Tuning a nanobody against a bacterial DUF4242 protein

The target, a bacterial DUF4242 domain-containing protein: MPTYVIEREINGIGDSSAEQLKAISQSSCNVLNKFGSDIKWNHSYVTGDKIYCVYDAPSEELIREHARQGGFPANSISKVASIISPATAE

The starting binder, a nanobody (VHH): EVQLVESGGGVVQPGGSLRLSCAASGFKYEPITLAWYRQAAGIERELIASIFPGNIKFYVDSVKGRFTISRDNSENTMYLQMNSLRAEDTGLYYCARSEGESPDGFYWGQGTLVTVSS

Predicted starting complex, target first:
């Protein structure tokens, strides 16, 4: 199943408290339950005004539908071609 | 039974203001994401603003600085304050709850019409 990086522009998200992030994560999990095993949230990187979400899904269309059902922006959706790290140099 | 009822739409001049309300029953707003969508003639509904749990808010670029989403959990009501209205803001405004049971994945209200004209 392909991996995607979704960019979500949410002003001030990086200043959110741990309690606020927990609450939004719970809401995200509730939305994901409606998709069953068709979509998997791996993790997200929260920066100042943007979240980078890493999802496994069968298509970009399903990721856009998930965003639409959750009321989340999906400003950019990029299919991951490969993952590299220091281990790749070995 | 989940129900969402929009109100507060009307006819205003450019530069005017309106406040939309979304009264909810059958659920509490806290721990769920609520949103406002807009549908102009000939266009599918588009997301314009969301309020996430923890009072984290999102706006599309076309409404940033002009619209403010908020909610009052004690009244089970969400609001959209619309200032500096423009002709392109004309449309049918829907409140929505994520995690809907319908085929499109939302619970929707009936919509409230906003017309911005001279």
């Amino acid at each position: 199943m392909p991996t995607y990086v979704i960019e979500r522009e949410i002003n001030g998200i990086g200043d959110s408290s741990a309690e606020q992030l927990k609450a939004i994560s719970q809401s995200s999990c509730n939305v994901l339950n409606k998709f069953g095993s068709d979509i998997k949230w791996n993790h997200s990187y929260v920066t100042g005004d943007k979240i980078y979400c890493v999802y496994d899904a069968p298509s970009e269309e399903l990721i856009r539908e998930h965003a639409r059902q959750g009321g989340f922006p999906a400003n950019s959706i990029s299919k991951v071609a490969s993952i590299i790290s220091p281990a790749t140099a070995e | 039974e989940v129900q969402l009822v929009e109100s507060g739409g009307g006819v205003v001049q450019p530069g005017g203001s309106l406040r939309l309300s979304c009264a909810a029953s059958g659920f509490k707003y806290e721990p769920i994401t609520l949103a406002w969508y807009r549908q102009a003639a000939g266009i599918e509904r588009e997301l314009i603003a969301s309020i996430f749990p923890g009072n984290i808010k999102f706006y599309v670029d076309s409404v940033k600085g002009r619209f403010t989403i908020s909610r009052d959990n004690s009244e089970n009501t969400m609001y959209l304050q619309m200032n500096s209205l423009r002709a392109e803001d004309t449309g049918l405004y829907y409140c929505a709850r994520s995690e809907g049971e319908s085929p499109d994945g939302f619970y929707w209200g009936q919509g409230t019409l906003v017309t911005v004209s001279s």

The site combines helix faces, around target Q20 to K34 and R68 to G70, with loops carrying target I10, I13, F72 and P73. The nanobody meets it with its three binding loops (CDR1, CDR2 and CDR3) and part of its framework. Numbering runs sequentially along each chain, without an antibody scheme.

Every structure and every change in binding here is computed rather than measured. Each design makes replacements in the best binder so far, called the parent sequence.

1. Q: Does the design with S50I, D104S and F106W outperform the parent sequence at binding? A: No, it is predicted to underperform badly. In the parent, CDR2's S50 hydrogen-bonds to the backbone of target G71, while in CDR3, D104 grazes target E65 and Q69 and F106 rests against target R68 and Q69. The variant has no reliable pose. Isoleucine cannot make serine's hydrogen bond, but any of the replacements could be responsible.

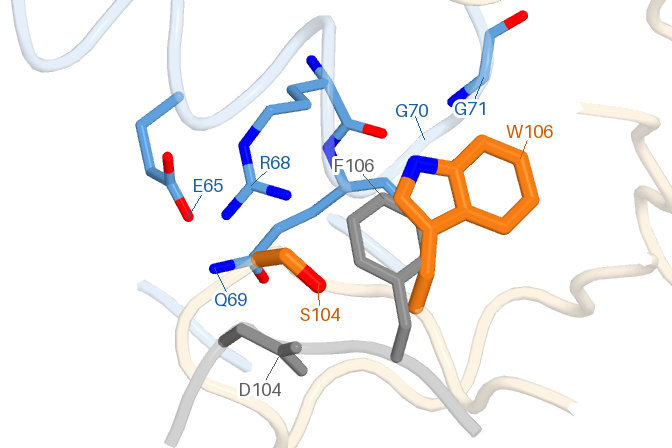
F106W and D104S on the parent's pose near target E65, R68 and Q69, with old side chains gray, new ones orange and target residues blue. In every panel, a dashed line is a polar contact in that particular model; some don't hold up in repeat predictions, and the text doesn't count them.

2. Q: What happens to binding if we go with I32F, T33I and F58R? A: Predicted binding gets much weaker. In the parent's CDR1, I32 brushes target S27 and T33 hydrogen-bonds to it, while CDR2's F58 lies against target P73. The design adds bulk, removes a hydroxyl and trades a ring for a charge. It cannot be placed with confidence, so contacts cannot tell us which change matters.

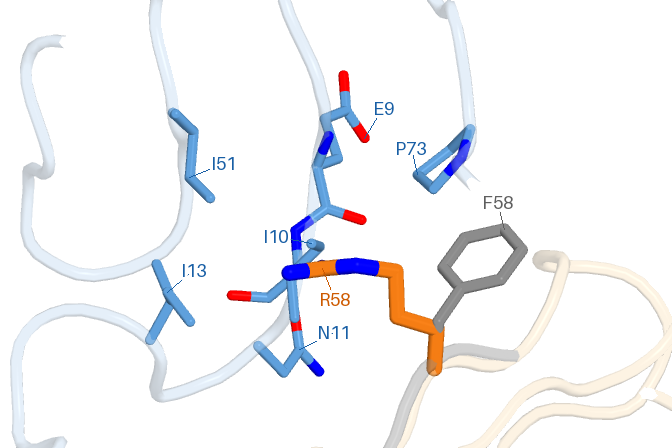
F58R on the parent's pose, near target E9, I10 and P73.

3. Q: How does the design with I32V, E101P and P103S stack up against the parent sequence? A: Ahead of it in predicted binding, so all three replacements carry forward. In CDR3, E101 and P103 have no steady target contact, whereas P101 meets target N30 and S103 grazes target K34. V32 brushes target S27 as I32 does. Framework L47 gains target F72, and binder F106 loses target R68. Proline restricts the backbone, so relocating it may shape the loop to suit the helix, though no replacement is tested alone.

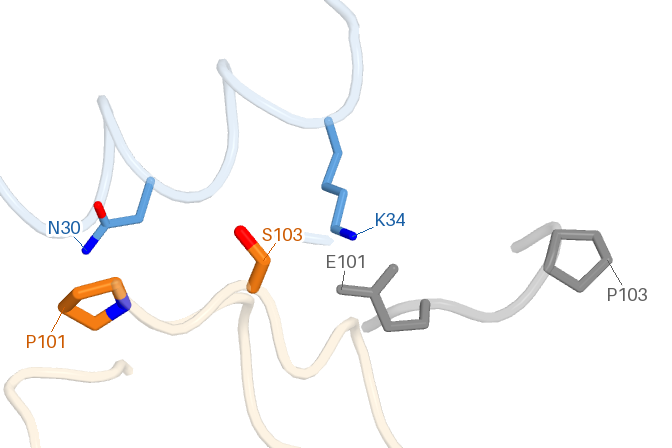
E101P and P103S beside target N30 and K34.

4. Q: Is G54S likely to improve, impair or maintain binding? A: It is predicted to impair binding severely. The backbone of CDR2's G54 hydrogen-bonds to target Q20, and with serine no dependable pose emerges. Glycine fits tight spaces and adopts backbone angles that other residues resist, and this turn may need one of those properties.

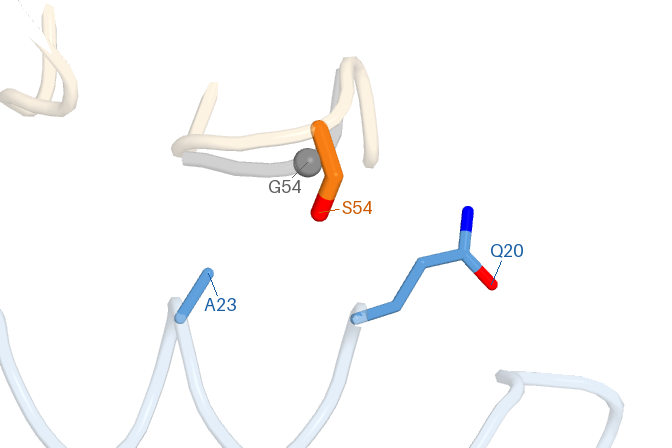
G54S beside target Q20 and A23.

5. Q: Do F52L, G54T and G100T leave binding better or worse? A: Far worse, by prediction, with no trustworthy pose. In the parent, CDR2's F52 nestles among target I10, I24, G71 and F72, G54 bonds to target Q20, and CDR3's G100 skims target N30. Losing G54 may be enough, given design 4, and leucine may also fill the hydrophobic patch less fully.

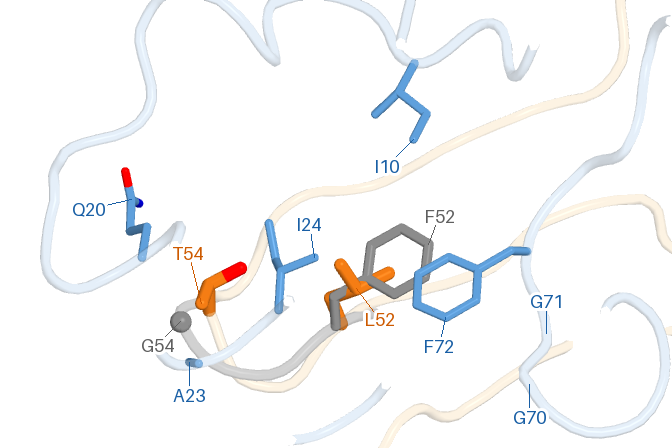
F52L and G54T with target I10, Q20, I24 and F72.

6. Q: Does the design with S98G and P101K outperform the parent sequence? A: No, it underperforms in modelled binding. CDR3's S98 sits against target G70, but glycine holds no steady contact. K101 trades proline's contact with target N30 for a glancing one with target K34, a like charge. Both replacements may also loosen the loop.

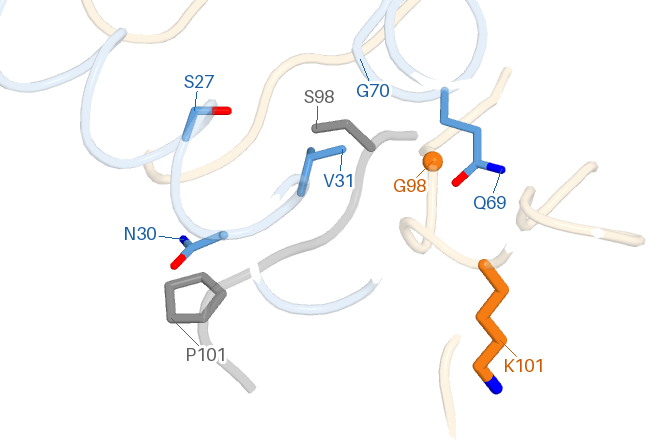
S98G and P101K with target S27, N30 and G70.

7. Q: What happens to binding with S98Q and F106L? A: It is predicted to weaken. Where S98 simply touches target G70, Q98 hydrogen-bonds to that residue's backbone and to target S27, and meets target V31. Binder G100 also gains a backbone hydrogen bond to target K34. However, L106 keeps only a trace of phenylalanine's contact with target Q69, and binder L47 loses target F72. The lost packing may outweigh the new bonds, which must compete with water.

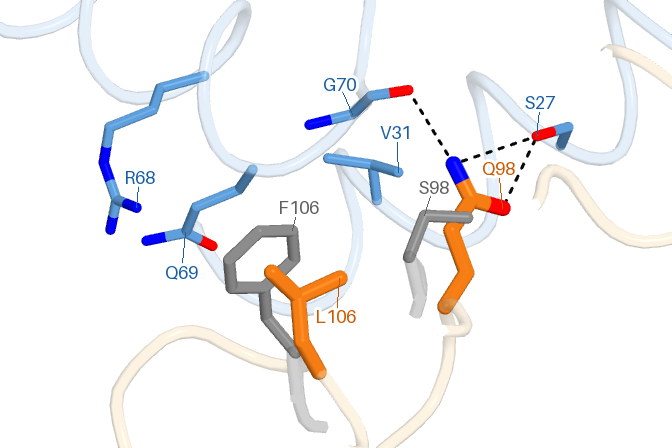
S98Q and F106L with target S27, V31, Q69 and G70.

8. Q: How does F58Y stack up against the parent sequence? A: Ahead of it in computed binding, and Y58 carries forward. Both rings lie against target P73, a typical pairing of an aromatic with proline. The only chemical difference is tyrosine's hydroxyl, and the contacts do not explain why it helps.

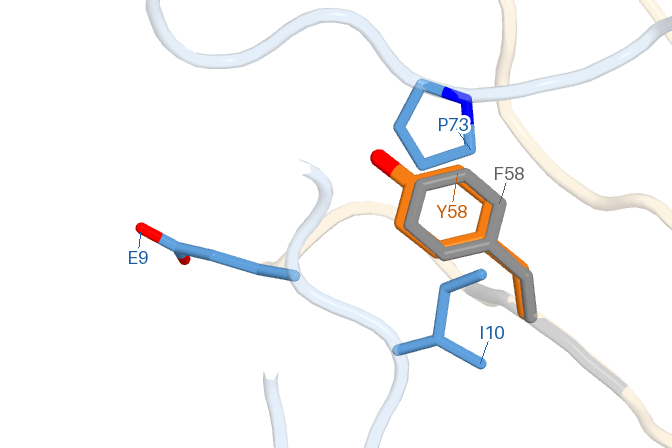
F58Y beside target E9, I10 and P73.

9. Q: Are S50L, F52S and I56S likely to improve, impair or maintain binding? A: The prediction is a large impairment, with no reliable placement. In the parent's CDR2, S50 bonds to the backbone of target G71, F52 covers target I10, I24, G71 and F72, and I56 meets target I13, Q20 and I24. Small polar serines probably cover this greasy surface poorly, and leucine has no hydroxyl to offer.

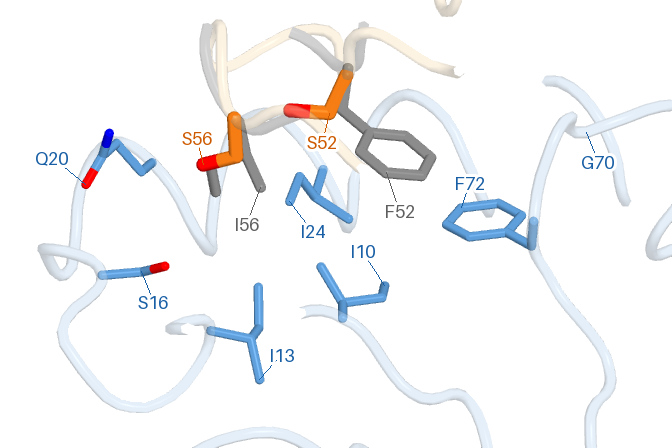
F52S and I56S on the parent's pose, near target I10, I13, I24 and F72.

10. Q: Do T33I and I56A leave binding better or worse? A: Better, as modelled, and both join the parent sequence. Binder position 33 swaps a hydrogen bond to target S27 for hydrophobic contact with target F72. A56 sits against target G12 and I13, giving up isoleucine's reach to target Q20 and I24. Binder P53 shifts onto those two from target A23 and S27, binder P31 picks up target A23, and G54 loses its bond to target Q20. The loops seem to resettle, though neither replacement can take sole credit. T33I also appears in design 2, so its context evidently matters.

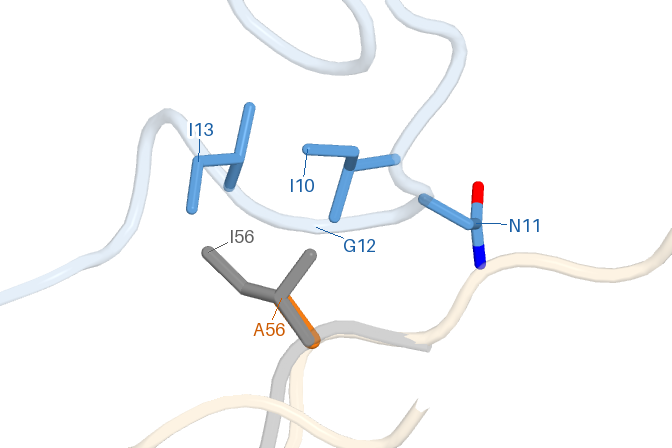
I56A beside target I10, N11, G12 and I13.

11. Q: Does the design with S50T, F52W and P101V outperform the parent sequence? A: No, it is predicted to underperform. T50 only brushes target G71, losing serine's hydrogen bond. W52 keeps target I10, I24 and F72 and adds target I51. P101 by now rests on target A23 and Q26 and bonds through its backbone to target N30, whereas V101 merely grazes target K34. The losses at 50 and 101 may outweigh anything the larger ring offers.

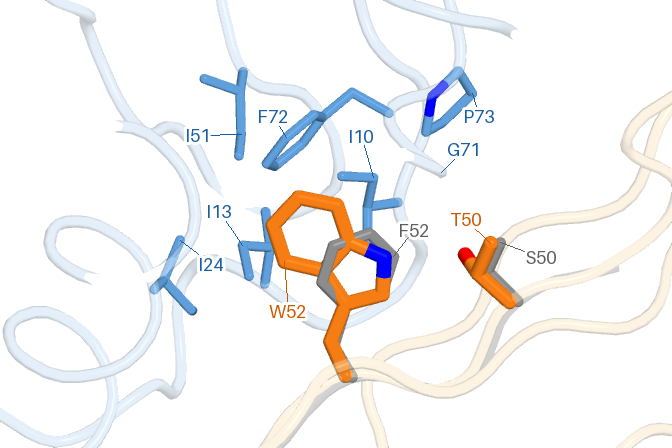
F52W and S50T with target I10, I24, I51, G71 and F72.

12. Q: What happens to binding if we choose E99L and P101Y? A: Computed binding gets weaker. CDR3's E99 forms a salt bridge with target K34, lies along target N30 and V31, and makes a backbone hydrogen bond to target S27. Uncharged L99 only leans on target S27, and Y101 keeps none of proline's contacts. Both changes plausibly loosen the loop's hold on the helix.

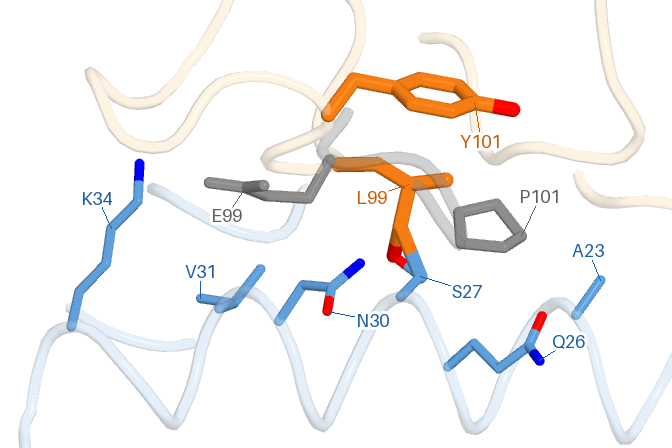
E99L and P101Y with target A23, S27, N30 and K34.

13. Q: How does the design with A56V and P101Q compare with the parent sequence? A: It falls behind in predicted binding. V56 keeps target I13 but loses target G12, and Q101 has no steady contact where proline meets target A23, Q26 and N30. Binder K57 also loses its backbone hydrogen bond with target N11. CDR1 rearranges, with V32 and I33 settling against target S27, apparently without making up the difference.

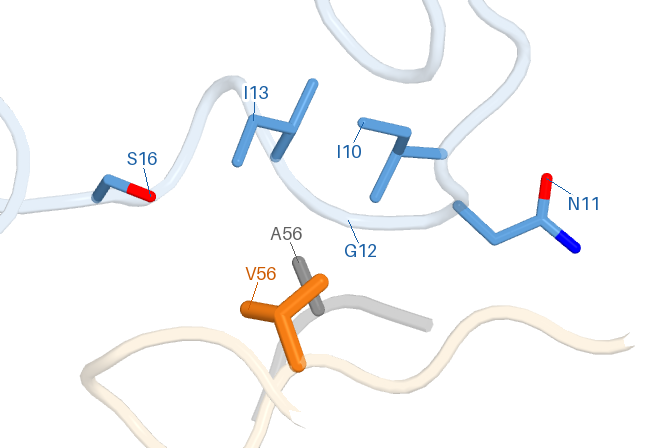
A56V beside target N11, G12 and I13.

14. Q: Should we expect P31N and I33L to improve, impair or maintain binding? A: They are expected to impair it greatly. In CDR1, N31 retains little of proline's contact with target A23, while L33 keeps target F72 and adds target G71. Binder L47 loses target F72, A56 loses target G12, and E99 trades its hydrogen bond to target S27 for one to target N30. Such scattered changes suggest that CDR1 helps seat the whole binder.

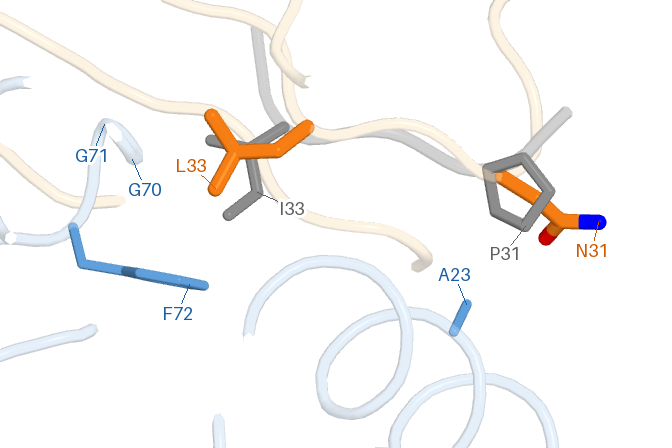
I33L and P31N with target A23, G71 and F72.

15. Q: Do G54L and K57V leave binding better or worse? A: Much worse in the prediction. L54 presses against target Q20, which glycine now only skims, and V57 preserves lysine's backbone bond with target N11. These contacts do not explain the drop, although design 4 casts suspicion on losing glycine.

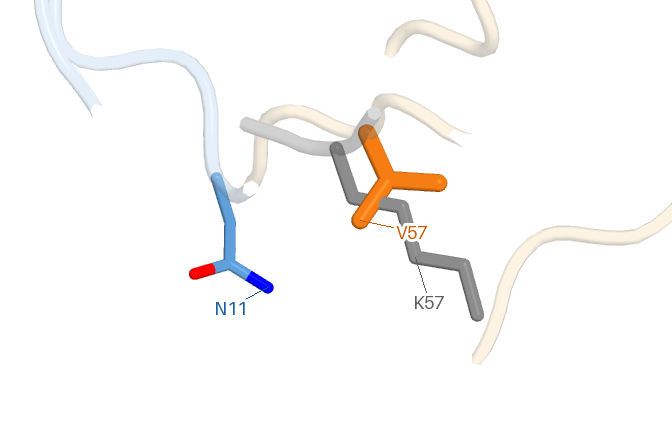
K57V beside target N11.

16. Q: Does the design with G54Q and Y58M outperform the parent sequence? A: No, its modelled binding is far poorer. Q54 goes well beyond glycine's light touch on target Q20, also meeting target D15 and S16 and hydrogen-bonding to the backbone of target G12. M58 stays against target P73, while binder P53 loses target Q20. A strained turn or the missing aromatic ring could cost more than the added contacts return.

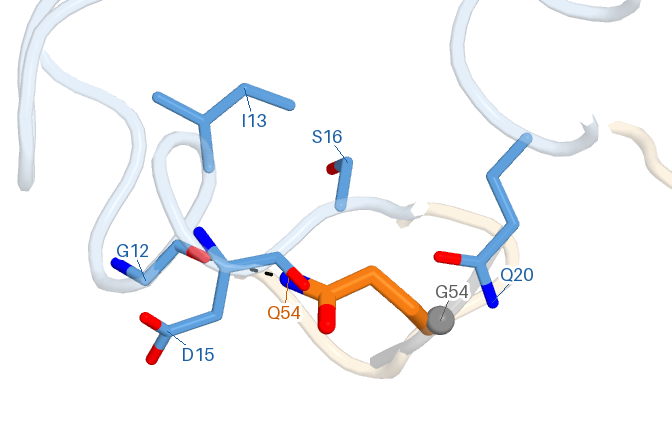
G54Q with target G12, D15, S16 and Q20.

17. Q: What happens to binding with G54Y, G105R and F106L? A: It is predicted to weaken sharply, and no convincing pose remains. In the parent, G54 skims target Q20, G105 skims target K34, and F106 rests on target Q69 and G70. Replacing G54 is again suspect, but arginine near a target lysine and the loss of the ring at 106 could contribute.

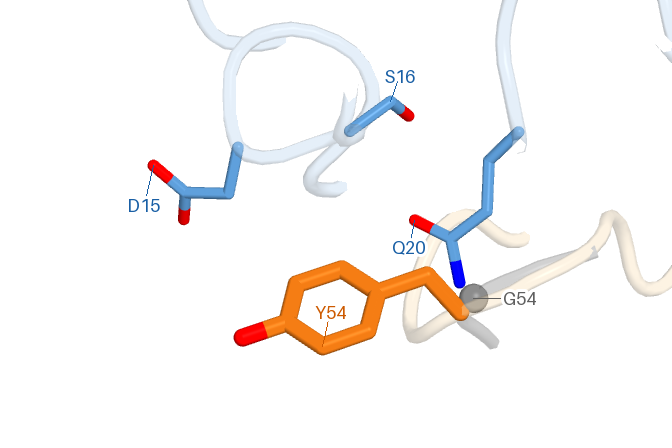
G54Y beside target D15, S16 and Q20.

18. Q: How does K57L stack up against the parent sequence? A: Roughly level in predicted binding, so the parent keeps K57. Both residues make the same backbone-to-backbone hydrogen bond with target N11, which probably explains why the side chain matters little. That tolerance also points toward G54L as the main problem in design 15.

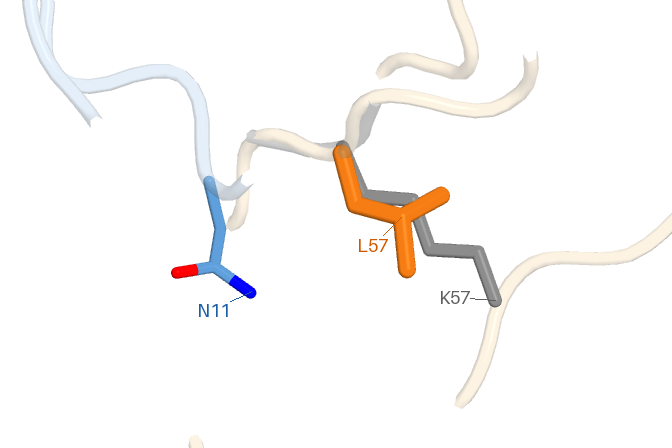
K57L beside target N11.

19. Q: Are A56G and P101R likely to improve, impair or maintain binding? A: They impair computed binding by a wide margin. Without alanine's methyl group against target G12 and I13, G56 only grazes that loop. R101 gives up proline's contacts for a faint one with target N30, and binder E99 loses its bond to target S27 and its contact with target V31. Both binder loops may become too mobile to sit closely.

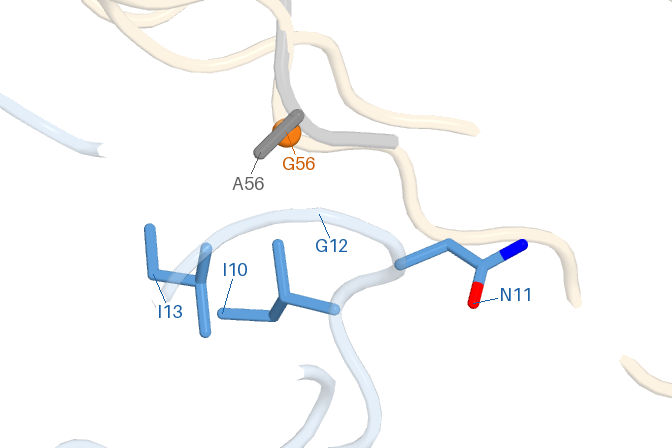
A56G beside target I10, N11, G12 and I13.

The best overall is design 10, which carries I32V, T33I, I56A, F58Y, E101P and P103S. It has a confidently modelled interface and is predicted to bind far better than the starting nanobody.

Its sequence: EVQLVESGGGVVQPGGSLRLSCAASGFKYEPVILAWYRQAAGIERELIASIFPGNAKYYVDSVKGRFTISRDNSENTMYLQMNSLRAEDTGLYYCARSEGPSSDGFYWGQGTLVTVSS

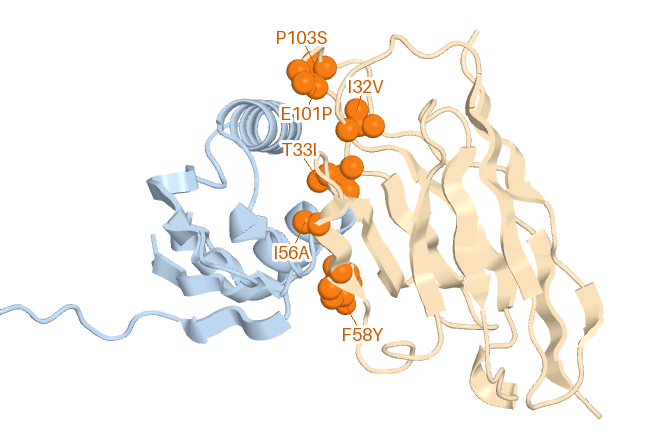
The whole final complex, with the target pale blue, the binder pale orange and side chains that differ from the start as orange spheres.

So what does this target want? The predictions favor hydrophobic cover for target I10, I24 and F72, supplied by binder F52 with help from I33 and L47. Around that core, they favor tyrosine at binder 58 against target P73 and serine at binder 50 to bond with the backbone of target G71. CDR2 does best with glycine at 54 and a small alanine at 56, while position 57 works through its backbone and accepts leucine as well as lysine.

Along the helix, the favored binder has P31 against target A23, P101 against target A23 and Q26, and acidic E99 paired with target K34. Binder F106 covers target Q69 and G70. Most of these preferences come from combined replacements, so they are less certain than those at 54, 57 and 58.

The predictions argue most clearly against replacing binder G54. Designs that give up S50, F52, P101 or F106 also consistently fall behind, though always alongside other changes. Extra hydrogen bonds do not guarantee better predicted binding here, and preserving loop shape and close packing appears to matter more.